A protein surface rich in leucine, isoleucine and phenylalanine poses an awkward chemical problem: oily side chains offer plenty to bury, but few directional bonds to hold a partner in one orientation. The site here, on a PfkB family carbohydrate kinase from Bacillota (possibly a single domain of it), spread such residues over helix, strand and loop, with a few acidic groups among them.

The target sequence: MYYTITLNPAVDMLTKASNFSLGKLNRTQEAKYVVGGKGINISILLNNIGEKTKALGFVAGFTGYFIKSELDKLDIEHDFVETLGTTRINMKLTTDTETEINGQSSDVNSENISEFFEKLDVLTTEDVVFLSGNVIAGMEL

The starting nanobody (VHH): QVQLVESGGGLVQAGGSLRLSCAASGSDLDKSIVGWYRQAPGKQRELVAAILSRRRIIYADSVKGRFTLSRDNAKNTVYLQMNSLKPEDTAVYYCNVQLLDEYWGQGTQVTVSS

Modelled complex:
Amino acid sequence: MYYTITLNPAVDMLTKASNFSLGKLNRTQEAKYVVGGKGINISILLNNIGEKTKALGFVAGFTGYFIKSELDKLDIEHDFVETLGTTRINMKLTTDTETEINGQSSDVNSENISEFFEKLDVLTTEDVVFLSGNVIAGMEL
Amino acid sequence: QVQLVESGGGLVQAGGSLRLSCAASGSDLDKSIVGWYRQAPGKQRELVAAILSRRRIIYADSVKGRFTLSRDNAKNTVYLQMNSLKPEDTAVYYCNVQLLDEYWGQGTQVTVSS
């Protein structure tokens, strides 16, 4: 089975503004929100070619719920650890150029970390694991 | 601030052994995914071995049975014991630590002569 690990996912907010002025009130066109994270994007790619996957990692707050809801719409399995706070938002603002503003990662506590590692303990040598976009094949027992 | 210090590289004859060490400060290794990567000249960096959890250590197929990854939590240090070394193992070896952020050591050269 394919597992994807996204330790620091995000919601990408894609938006546009004309005549952007630093230090002033700017208004944007309607934003588009998409799920971000290298491991999650691999899950989406594998799902598009008919491969079954499970996404692992940390999510929090309303943006974390958005990530889970978007994966549910695609029938992509996930088993994220819920943490305190809010999964970061990364803004991609298009004006006459493109500007990226990345949000701060949520914190994880010791219990969140332990729960995450327990999910990794069940992986077998028949599983294929993607970590930070790298292919990891063949698990030792 | 997290810092990773690798040591233990060097020149060794084929069939020999080396033990790499990675000492961490500013982060607990037992709360992270910890591993070793390597990069040979003109090649992409590749995974060698990683501790995914207390029970799950993974190895690249090319090193299985020859390399052993271990962790000493009291010293906050991870070790890569490399046995039966081959010229193909020649690379710069990097310690990697991941949780929310990713950290790399400076790299240590391993050279295996025939």

All structures and outcomes here came from a structure prediction model, and real binding may differ. Residues are numbered sequentially along each chain, not by an antibody scheme. Each mutant was built on and compared with the best design so far, called the reference.

K31M changed a lysine in the binder's CDR1 that rested against the target's Ile113. Predicted binding stayed about the same. Met31 kept that contact and added the target's Ser110, apparently to little benefit, and the edit was dropped.

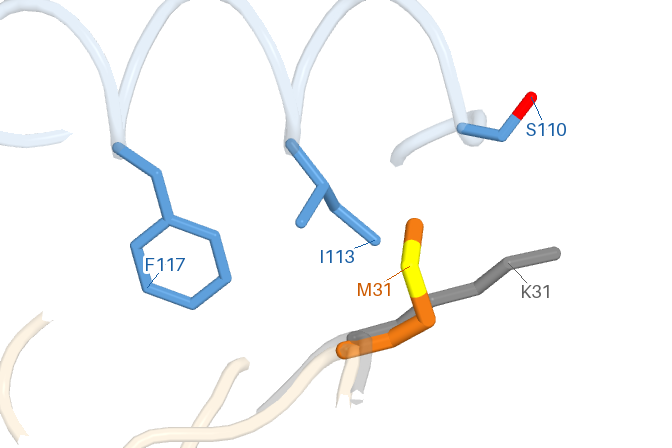
K31M beside target Ser110, Ile113 and Phe117, with the old side chain gray, the new one orange and target residues blue. These views use one predicted model apiece and draw its polar contacts as dashes; the text goes by what most predictions agree on, which may be fewer bonds.

R55N replaced a CDR2 arginine that lay against the target's Asp121. The mutant was a poorer predicted binder. The model could not place it reliably, so its contacts were unknown, but losing a positive charge beside an aspartate may have mattered.

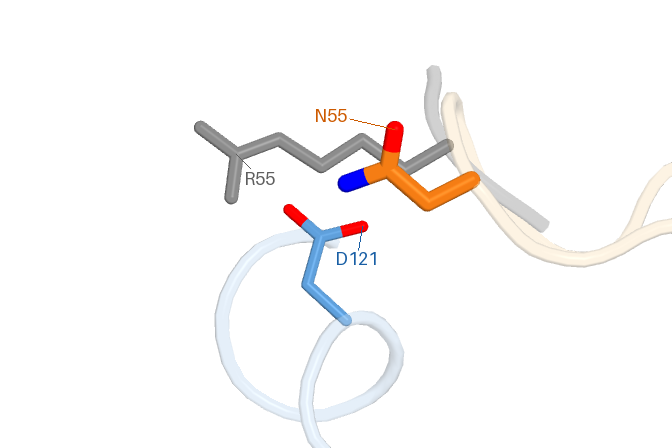
R55N with target Asp121.

S32G removed a CDR1 side chain that only grazed the target's Phe117. Predicted binding hardly moved. Gly32 remained marginal to the interface, and although the binder's Leu99 lost contact with the target's Ile113, this seemed to cost little.

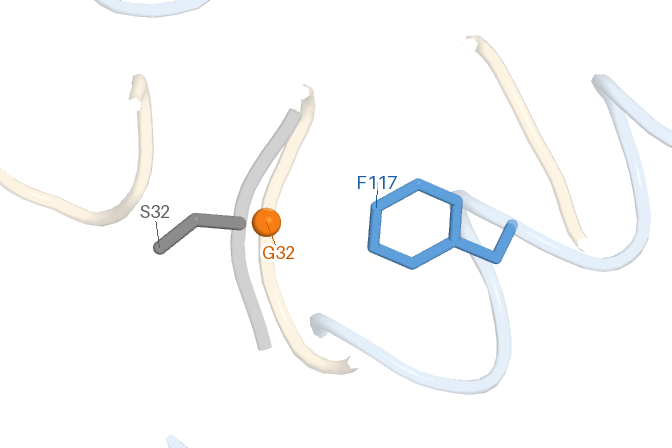
S32G with target Phe117.

Y59K+Q98L+L99V altered three binder residues. Tyr59 in CDR2 had touched the target's Glu140. In CDR3, Gln98 had met target Leu131 and hydrogen-bonded to Ser132, while Leu99 sat against target Phe58, Val108 and Ile113. The combination was predicted to diminish binding. No dependable pose emerged; the missing amide or the shorter valine could have been responsible, but the edits could not be separated.

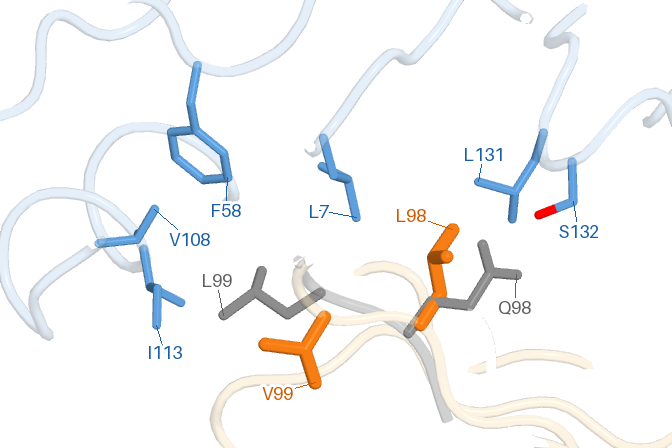
Q98L and L99V among target Phe58, Val108, Ile113, Leu131 and Ser132.

S32Y put an aromatic ring in place of the serine that skimmed the target's Phe117. This was predicted to boost binding, and the mutant became the reference. Tyr32 still made only glancing contact with Phe117, so the contacts did not explain the gain.

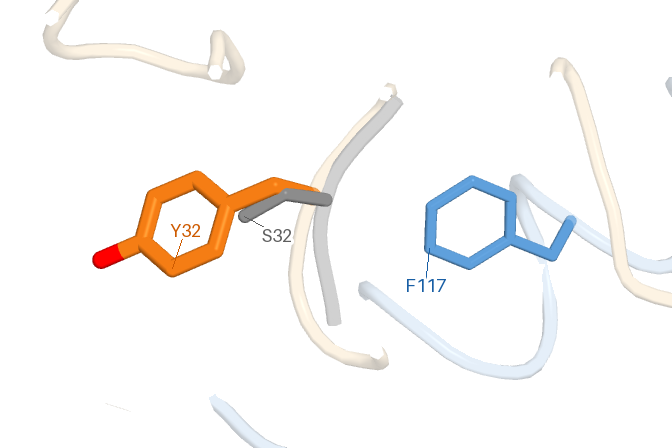
S32Y with target Phe117.

In K31L+I58G+Q98R, the binder's Lys31 had brushed target Ile113 and Phe117, its CDR2 Ile58 had leaned on target Ile136 and Met139, and its Gln98 had touched target Leu7 while bonding to Ser132. The result was a better predicted binder, and all three edits were carried forward. Leu31 and Arg98 kept the earlier contacts, whereas Gly58 scarcely reached the target. Elsewhere, binder Tyr59 gained a backbone-to-backbone hydrogen bond with target Ala137, framework Leu47 gained a backbone hydrogen bond to target Asn134, and binder Leu52 reached target Val129. Removing the isoleucine's bulk may have let the backbones approach, although no edit was tested alone.

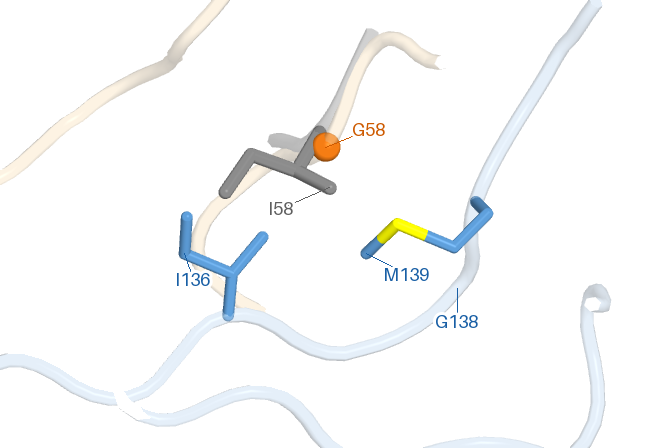
I58G with target Ile136, Gly138 and Met139.

D30K+Y32R+L52I changed two CDR1 residues at the fringe of the target's Phe117, plus a CDR2 leucine that contacted target Val129, Ile136 and Met139. Predicted binding was essentially level, and the reference stood. Ile52 met target Leu120 and Met139, and the binder's Arg54 gained a hydrogen bond to target Ser114. Losses, including the bond from binder Leu47 to target Asn134, may have offset such gains.

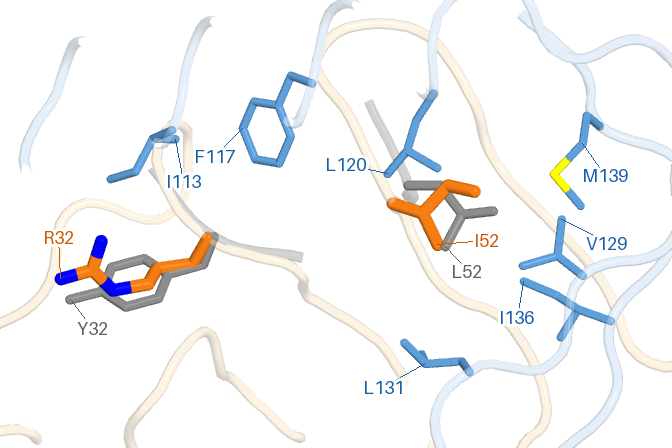
L52I and Y32R with target Ile113, Phe117, Leu120, Val129, Ile136 and Met139.

D30G stripped the side chain from the binder's Asp30, which lay just within reach of target Phe117. It made no appreciable difference to predicted binding. Gly30 stayed peripheral, and the binder's Leu47 again lost its hydrogen bond, suggesting that this bond was dispensable.

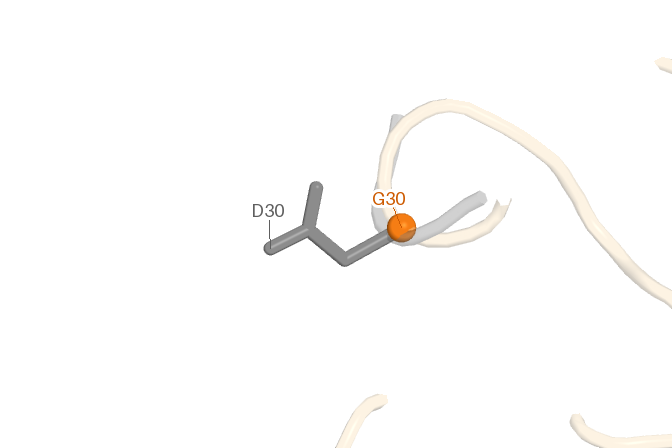
D30G, with no target residue near enough to draw.

L99W enlarged the CDR3 leucine nestled against the target's Phe58, Ile113 and Phe116. It was predicted to diminish binding sharply. The model found no convincing placement, probably because the indole was too large for the space that leucine filled.

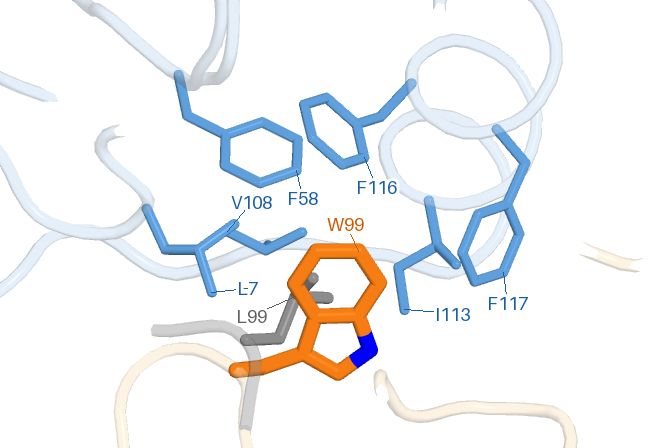
L99W among target Leu7, Phe58, Val108, Ile113, Phe116 and Phe117.

I33F+R98I+L100T spanned CDR1 and CDR3. The binder's Ile33 had contacted target Leu7, Phe116, Phe117 and Leu131, and its Arg98 had touched target Leu7 and bonded to Ser132. Its Leu100 had lain against target Asn8, Asp107 and Val108, with a backbone hydrogen bond to Asn8. This mutant was a far poorer predicted binder, with no trustworthy pose. Crowding by the new ring, a lost hydrogen bond and reduced hydrophobic contact were all plausible causes.

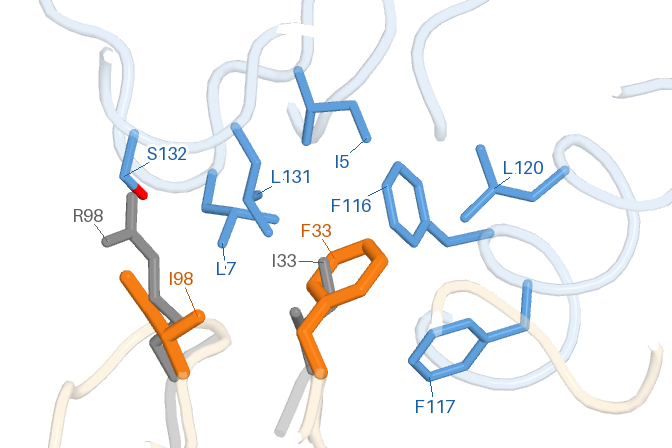
I33F and R98I with target Leu7, Phe116, Phe117, Leu131 and Ser132.

D101G replaced a CDR3 aspartate that had no consistent contact with the target. The edit was predicted to boost binding and joined the reference. Gly101 made no lasting contact either, but the binder's Leu99 added target Leu7 and Phe117, and its Leu52 added target Ile5. A few contacts disappeared, including the hydrogen bond from binder Ser53 to target Asp121. Greater flexibility, or one less charge, may have helped the loop settle onto the oily surface.

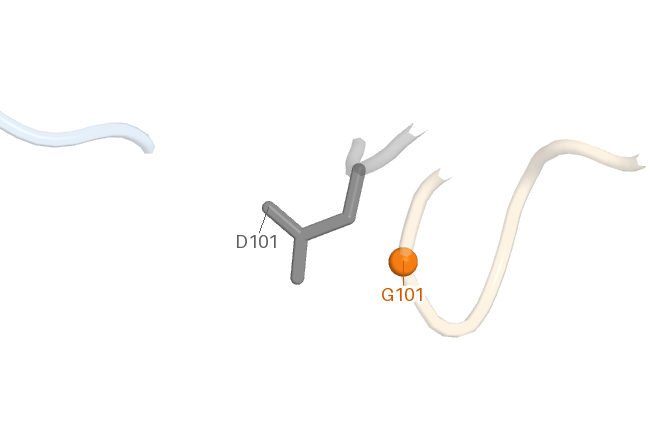
D101G, with no target residue close enough to show.

L52S put a small polar residue where the binder's leucine had met target Ile5, Val129 and Ile136. Predicted binding fell steeply, and the pose became uncertain. Since isoleucine had been tolerated here alongside other edits, the position appeared to need hydrophobic bulk against the target's strands.

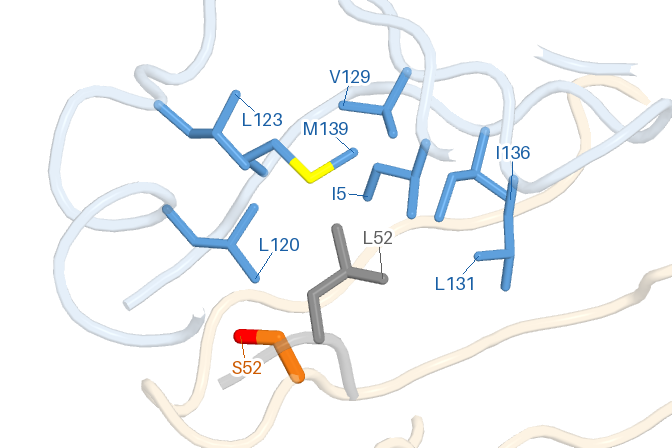
L52S laid onto the reference pose, with target Ile5, Val129, Ile136 and their neighbors.

D30N neutralized the CDR1 aspartate on the outskirts of the target's Phe117. The mutant was a comparable predicted binder and was not kept. Asn30 made the same faint contact, consistent with a position where charge mattered little.

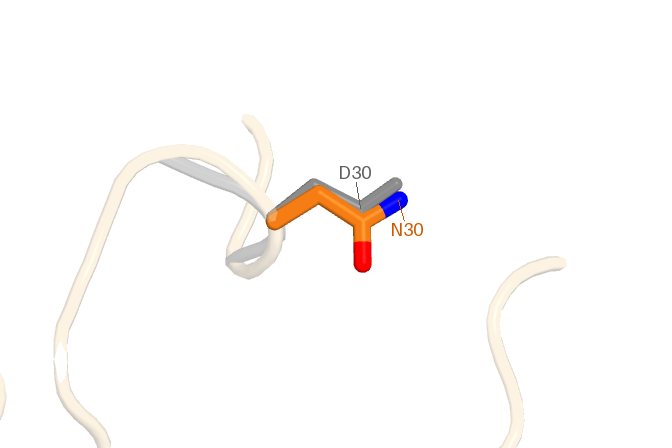
D30N, with no target residue within drawing distance.

R56A truncated a CDR2 arginine that hydrogen-bonded to the backbone of target Asp121 and Leu123 and touched Leu141. Predicted binding was largely unaffected, and the arginine stayed. Ala56 only skimmed the target, while the binder's Lys64 picked up target Gly138. The arginine's bonds may have been worth little more than the bonds to water they displaced.

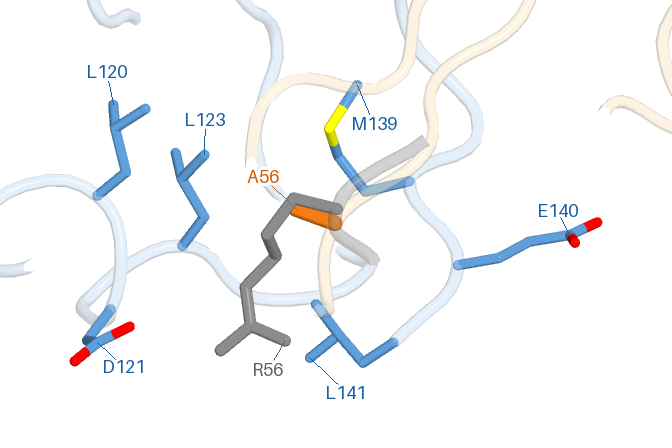
R56A with target Asp121, Leu123, Glu140 and Leu141.

Y59L exchanged the CDR2 tyrosine whose backbone paired with the target's Ala137. This gave a poorer predicted binder. Leu59 preserved the backbone bond, and the only loss was between binder Leu52 and target Ile5. That contact had also vanished harmlessly with R56A, so the contacts left this decline unexplained.

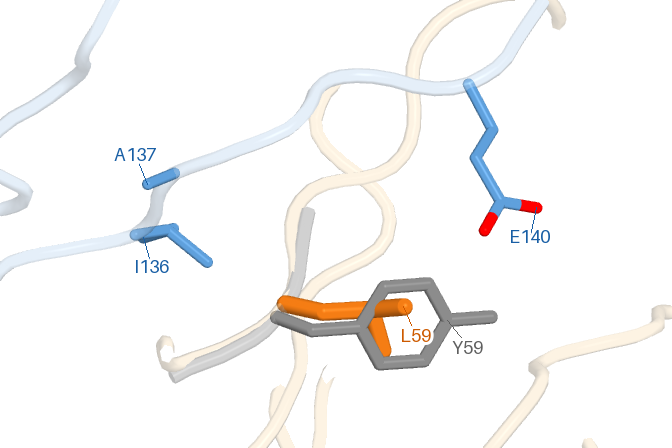
Y59L with target Ile136, Ala137 and Glu140.

I33T+I57K+L99A edited all three CDRs. The binder's Ile33 had touched target Leu7, Phe116 and Leu131, its Ile57 had paired backbones with target Glu140, and its Leu99 had contacted target Leu7, Phe58, Ile113, Phe116 and Phe117. Together the edits were predicted to diminish binding greatly. No reliable complex was modelled; the likely cause was lost hydrophobic packing, though each edit's share was unknown.

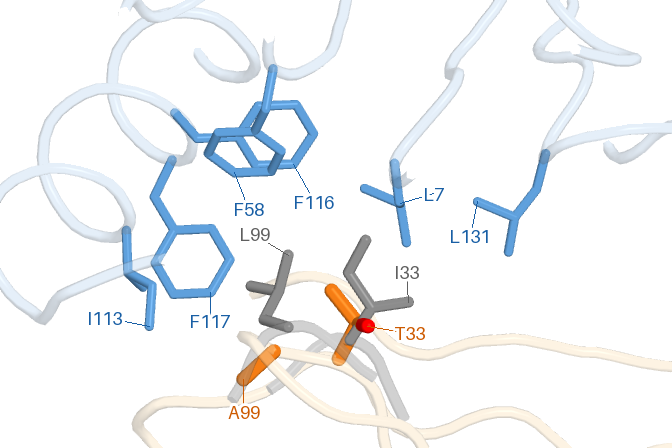
L99A and I33T laid onto the reference pose, with target Leu7, Phe58, Ile113, Phe116, Phe117 and Leu131.

The best design overall carried K31L+S32Y+I58G+Q98R+D101G. It was a far better predicted binder than the starting nanobody, with an interface modelled at moderate confidence.

Its sequence: QVQLVESGGGLVQAGGSLRLSCAASGSDLDLYIVGWYRQAPGKQRELVAAILSRRRIGYADSVKGRFTLSRDNAKNTVYLQMNSLKPEDTAVYYCNVRLLGEYWGQGTQVTVSS

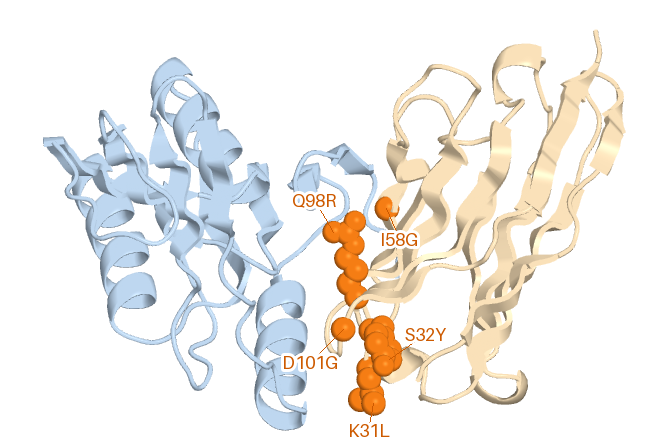
The final complex, with the target pale blue, the binder pale orange and the changed side chains as orange spheres.

For this target, the predictions favored medium-sized aliphatic side chains at the heart of the interface: binder Leu99 against target Phe58 and the helix bearing Ile113, Phe116 and Phe117, binder Leu52 against target Ile5, Val129 and Ile136, and probably binder Ile33, which was only changed in combination. They also favored backbone pairing of binder residues 57 and 59 with target Glu140 and Ala137, with glycine at 58 as part of a successful triple edit. Elsewhere on the binder, tyrosines at 32 and 59, arginine at 55 and glycine at 101 were preferred, while positions 30, 31 and 56 tolerated change. The edits to avoid, by these predictions, were a much larger residue at 99, a small polar one at 52 and, less certainly, shrinking Leu99 or changing the size or polarity of Ile33.